# Varying an antibody against a thioesterase-like protein

The target was a bacterial fluoroacetyl-CoA-specific thioesterase-like domain-containing protein, and the binder was an antibody Fv.

Target sequence: MKPEFKEGLSAEVEKETTEADSAPHLARPVFSTPAMVALMERTSIALLKPYMEEGENSVGAKICVSHIAGTIIGQKVRCKSTVEAIAGRRVTFAVVAYNEKEKIGEGTHERVVIQAKRFAAQ

Starting design: VH: QVQLVQSGAEVKKPGASVKVSCKASGYTITRSYINWMRQAPGQGLEWMGWINALLGTTKYADKFQGRVTFTLDTSISTAYMELSRLRSDDTAVYYCARLDVFTTYGFDYWGQGTLVTVSS VL: DVVMTQSPLSLPVTLGQPASISCRSSQSVPDILGLYGPHWYLQKPGQSPQLLIYKDSNRFSGVPDRFSGSGSGTDFTLKISRVEAEDVGVYYCMQELHAPVTFGQGTKLEIK

The site consisted mostly of loops. One stretch ran from target L26 to V30 and another from H67 to K76, with E16, E19, E100 and K101 adding charged side chains.

Antibody residues are always marked heavy or light, and all others belong to the target. Numbering is sequential along each chain. All structures and binding effects here were computed, not measured in a laboratory.

## Round 1

Heavy L99K and heavy V101I changed CDR-H3, where the leucine rested against R28. The valine touched I72 and Q75 and hydrogen-bonded to Q75 through its backbone.

The prediction was a far worse binder than the start, and both substitutions were dropped. No reliable pose emerged to explain this. Repulsion between the lysine and R28 was plausible, but neither substitution was tested alone.

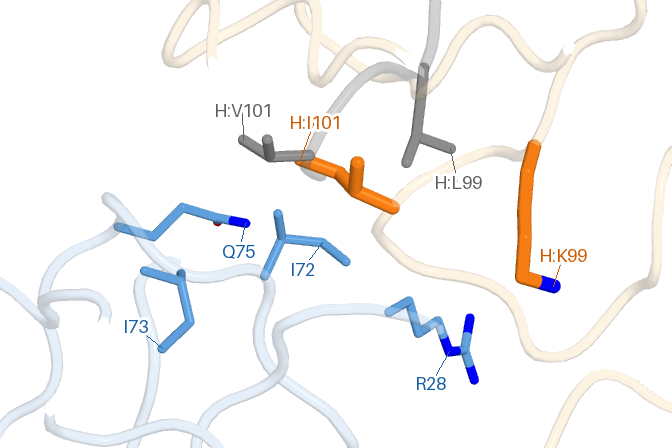
Heavy L99K and heavy V101I near target R28, I72 and Q75, with old side chains gray, new ones orange and target residues blue. Dashes in these pictures mark polar contacts in a single prediction; the text goes by what most predictions agree on, which may be fewer bonds.

## Round 2

Heavy T57S trimmed a CDR-H2 threonine that touched and hydrogen-bonded to E19. Light L35V shortened a CDR-L1 leucine lying against V30, G70 and I72.

Predicted affinity showed no real departure from the start, which stayed in place. The serine kept the hydrogen bond, while the valine traded contact with I72 for R28. Both positions seemed to tolerate a slightly smaller relative.

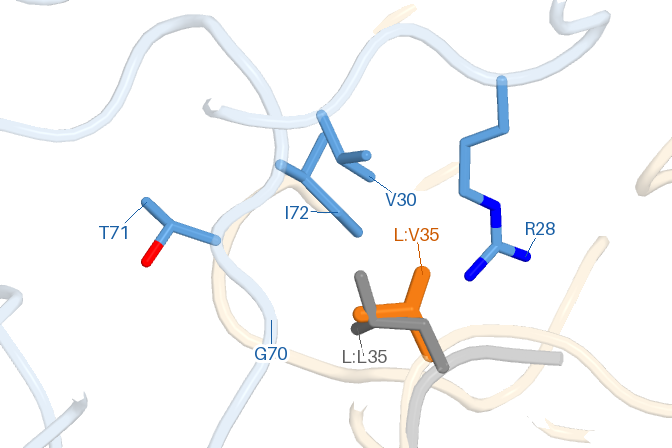
Light L35V with target R28, V30, G70 and I72.

## Round 3

Heavy L99F put an aromatic ring in place of the leucine beside R28.

This variant was predicted to bind more avidly and became the best design so far. The phenylalanine reached both R28 and I72, and heavy Y33 also settled against R28. Fuller packing between the two target loops probably outweighed the hydrogen bonds to R28 that light L35 and light Y36 lost.

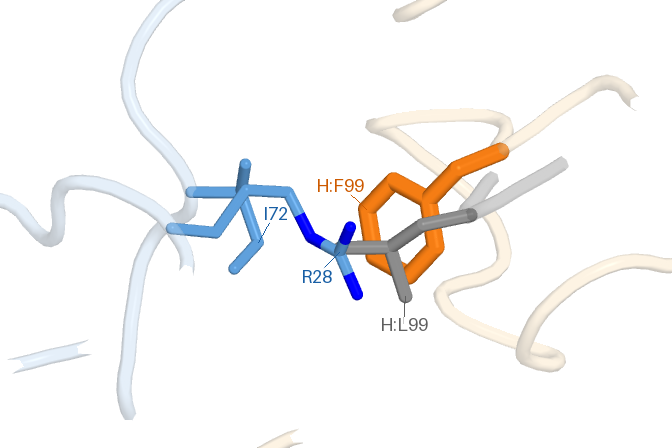
Heavy L99F with target R28 and I72.

## Round 4

Heavy F99Y, heavy T103W and light Y36V came together. The phenylalanine touched R28 and I72, the CDR-H3 threonine had no lasting contact, and the CDR-L1 tyrosine met V30.

The change was computed to be about neutral and was not kept. Heavy Y99 held both contacts and heavy W103 reached K101, but light V36 had no stable partner. Gains and losses may have cancelled.

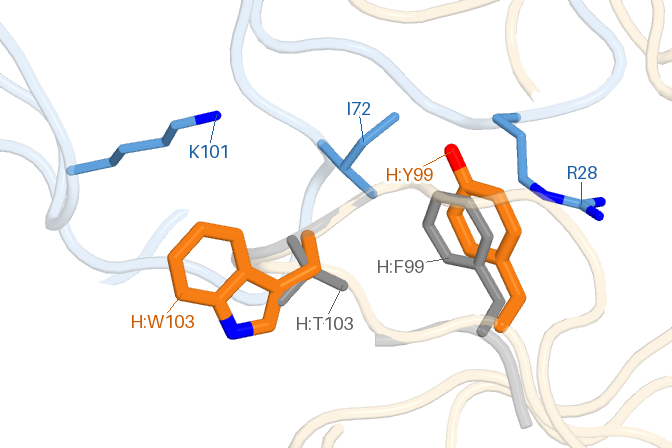
Heavy F99Y and heavy T103W with target R28, I72 and K101.

## Round 5

Heavy L54K replaced a CDR-H2 leucine lying on G74, and heavy F102V replaced a CDR-H3 ring lying on E100.

Predicted affinity improved over the best design so far, and both were carried forward. The lysine still touched G74 and added a salt bridge to E16, while the valine preserved the E100 contact. The new charge pair was a likely contributor, though the two effects were not separated.

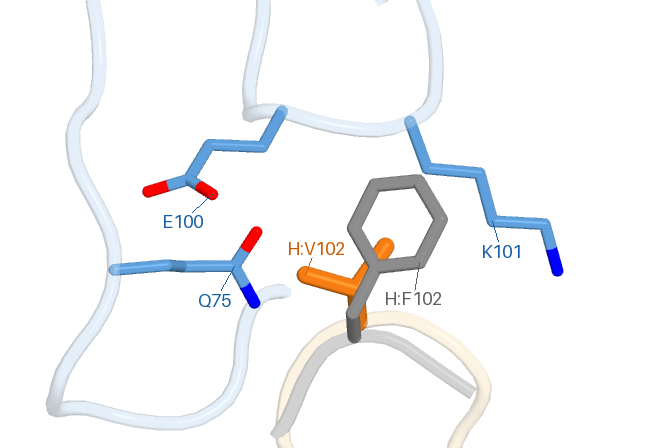
Heavy F102V with target Q75, E100 and K101.

## Round 6

Heavy Y33E replaced a CDR-H1 tyrosine that contacted R28, P29 and I72 and hydrogen-bonded to the I73 backbone. Light L35N replaced the leucine against V30, G70 and I72.

The variant was expected to bind far less avidly and was set aside. The glutamate formed a salt bridge with R28 and the asparagine bonded to the G70 backbone, but neither touched P29, V30 or I72. Heavy N52 and heavy T57 also lost hydrogen bonds. The new polar links apparently could not replace the nonpolar packing.

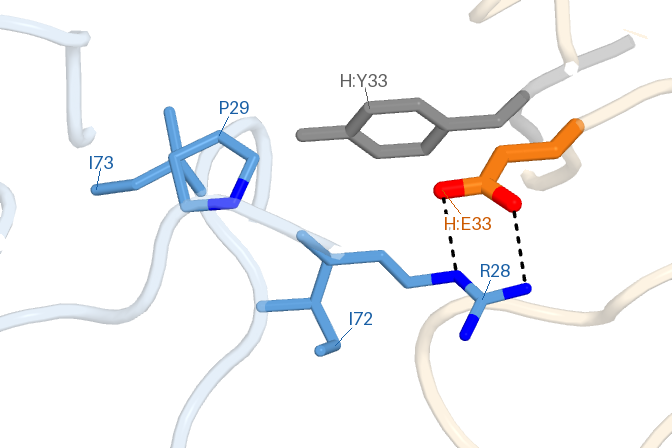
Heavy Y33E with target R28, P29, I72 and I73.

## Round 7

This round combined heavy L55Q, heavy V102S and heavy T103I. The CDR-H2 leucine only grazed T17, T18 and I73, the valine sat against E100, and the threonine brushed K101.

The result was a much weaker predicted binder, and nothing was kept. The glutamine hydrogen-bonded to the T17 backbone and the serine to E100, while the isoleucine found no partner. Heavy Y33 and heavy W50 slipped off R28, and heavy N52 lost its bond to I73. Exposed hydrogen bonds compete with water, so the new ones may have repaid little of that loss.

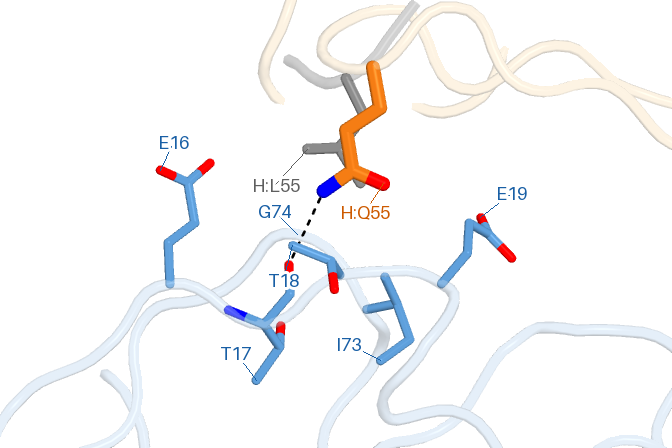
Heavy L55Q with target T17, T18 and I73.

## Round 8

Heavy T104V swapped a hydroxyl for a methyl group on a CDR-H3 residue that scarcely reached I72.

Modelled affinity stayed level with the best design so far, and the threonine remained. The valine's contact was just as faint, which probably explained the indifference.

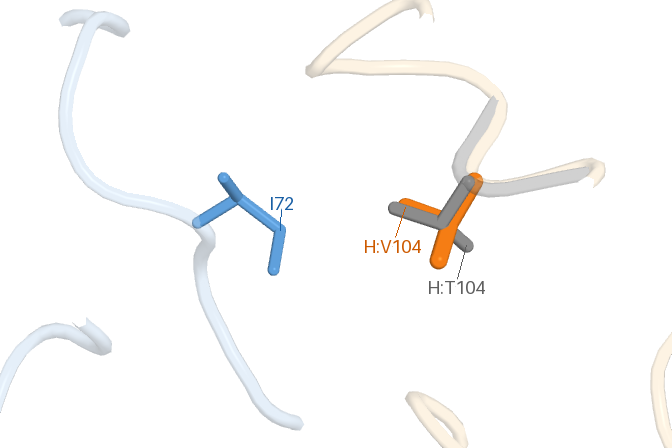
Heavy T104V with target I72.

## Round 9

Light E96M replaced the CDR-L3 glutamate that formed a salt bridge with R28.

The variant was predicted to bind less avidly and was dropped. Methionine lay against R28 and heavy N35 gained a hydrogen bond to it, but the salt bridge was gone and light L97 left L26. The arginine seemed to prefer a charged partner here.

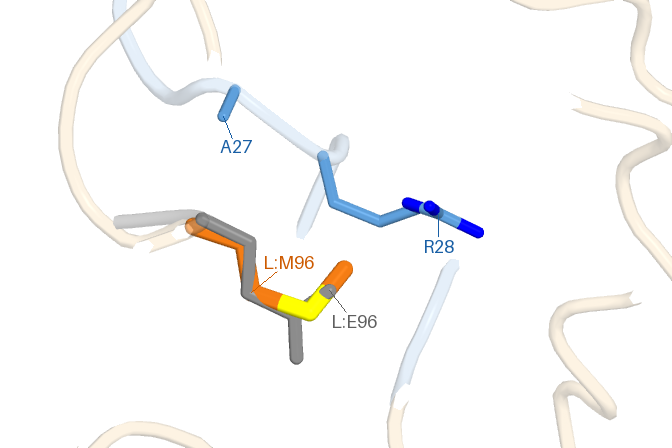
Light E96M with target A27 and R28.

## Round 10

Heavy Y33P, heavy F107M and light L35I were next. The tyrosine engaged R28, P29, I72 and I73, the CDR-H3 phenylalanine skimmed R28, and the leucine covered V30, G70 and I72.

The computed outcome was a far worse binder, so none was retained. Proline kept only I72, methionine made no lasting contact, and isoleucine merely grazed R28. Light L33 also lost H67 and A69. Removing the tyrosine was again a suspect, but the light-chain losses could have mattered too.

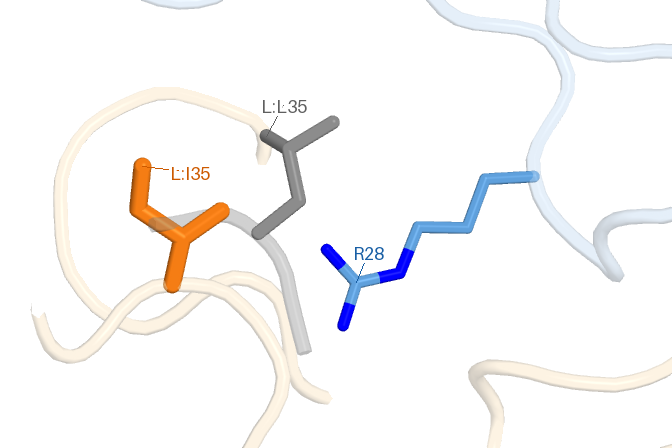
Light L35I near target R28, with the old binder laid onto the new pose.

## Round 11

Light Y36F removed the hydroxyl from a tyrosine that now rested on L26. Light E96M again replaced the salt-bridge partner of R28.

Predicted affinity declined from the best design so far, and the pair was discarded. The phenylalanine touched V30 and the methionine R28, with the same surrounding shifts as in round 9. That resemblance pointed to the lost salt bridge as the likely cause.

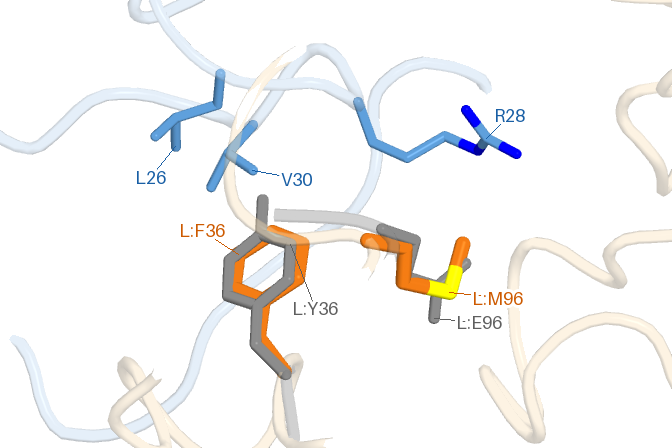
Light Y36F and light E96M with target L26, R28 and V30.

## Round 12

Light D31I, light Y36F and light P38L all fell in CDR-L1. Of the old residues, only the tyrosine had a consistent target contact, with L26.

This variant was expected to bind more avidly and became the best design so far. The phenylalanine spanned L26 and V30, while the other two still made no firm contact. Heavy K59 gained A27, and heavy W50 lost R28. A plain ring may have suited the nonpolar patch, although its companions could have helped by reshaping the loop.

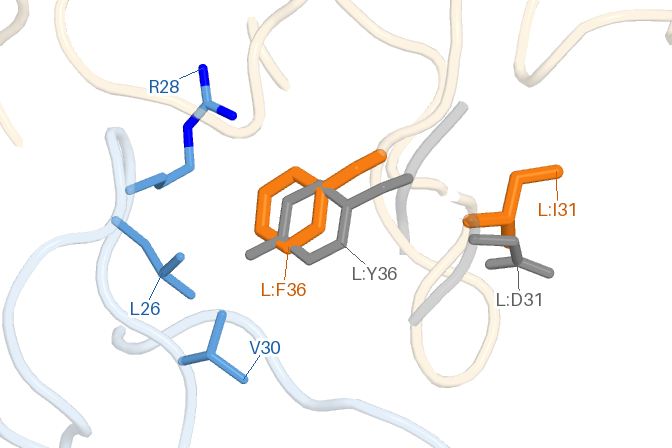
Light Y36F and light D31I with target L26, R28 and V30.

## Round 13

Heavy N35E changed a CDR-H1 asparagine just within reach of R28. Heavy W50Y changed a CDR-H2 tryptophan that lay on P29 and hydrogen-bonded to the A27 backbone.

The pair was predicted to be roughly neutral and was not adopted. The glutamate formed a salt bridge with R28, while the tyrosine kept the A27 bond but lost P29. One effect may have offset the other.

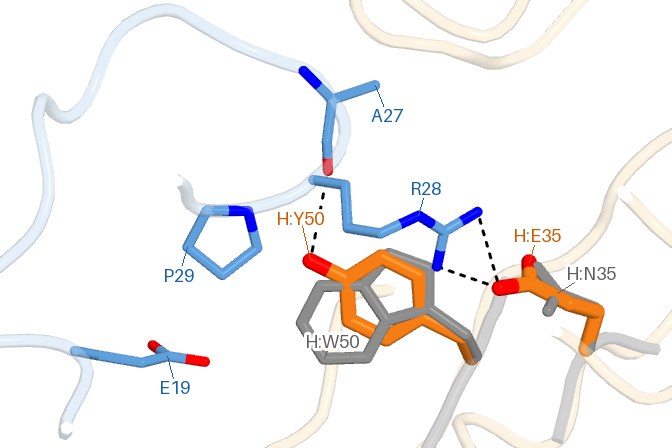
Heavy W50Y and heavy N35E with target A27, R28 and P29.

## Round 14

Heavy W50M put a flexible side chain in place of the same tryptophan at A27 and P29.

Computed affinity fell below that of the best design so far, and the tryptophan stayed. Methionine touched R28 but kept neither original contact, and heavy Y33 lost its packing against P29 and I72. The tryptophan probably both anchored A27 and helped position that tyrosine.

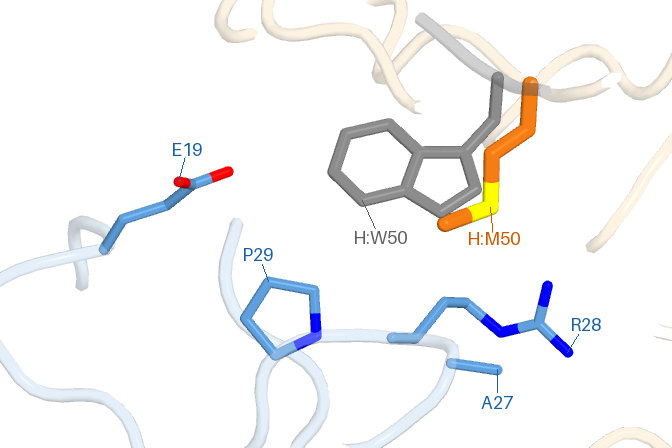
Heavy W50M with target A27, R28 and P29.

## The resulting design

The overall best came from round 12 and was predicted to bind far better than the start. It carried heavy L54K, heavy L99F, heavy F102V, light D31I, light Y36F and light P38L.

Final design: VH: QVQLVQSGAEVKKPGASVKVSCKASGYTITRSYINWMRQAPGQGLEWMGWINAKLGTTKYADKFQGRVTFTLDTSISTAYMELSRLRSDDTAVYYCARFDVVTTYGFDYWGQGTLVTVSS VL: DVVMTQSPLSLPVTLGQPASISCRSSQSVPIILGLFGLHWYLQKPGQSPQLLIYKDSNRFSGVPDRFSGSGSGTDFTLKISRVEAEDVGVYYCMQELHAPVTFGQGTKLEIK

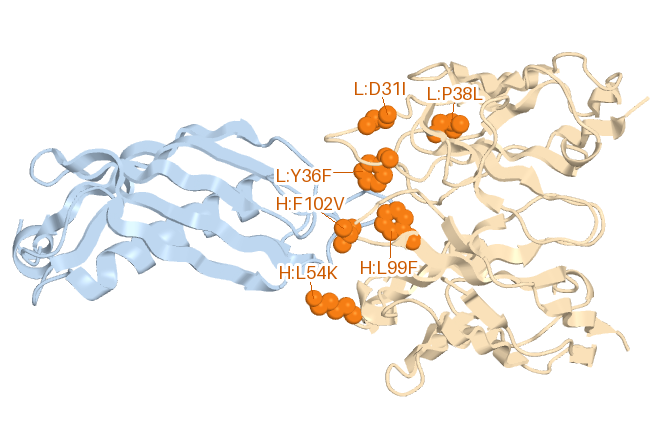
The final complex, with the target pale blue, the binder pale orange and side chains that differ from the start as orange spheres.

## What this target wanted

The predictions favored surrounding R28 with both packing and opposite charge. Single substitutions supported an aromatic ring at heavy 99, spanning R28 and I72, and glutamate at light 96. They also favored tryptophan over methionine at heavy 50, where a ring with a hydrogen-bond donor served both P29 and A27.

Combined substitutions gave less certain support for tyrosine at heavy 33, lysine at heavy 54 facing E16, and valine at heavy 102. On the light side, they favored leucine or valine at light 35 and phenylalanine at light 36, over the nonpolar surface around V30. Hydrogen bonds from heavy N52, light L33 and light L97 to the target backbone, from heavy T57 to E19 and from heavy V101 to Q75 rounded out the interface.

The predictions argued against removing the light E96 charge and, more tentatively, against lysine at heavy 99 or losing the heavy Y33 ring. Variants that traded established packing for new polar contacts at several positions fared especially badly. The improved designs added contacts while leaving most of that packing intact.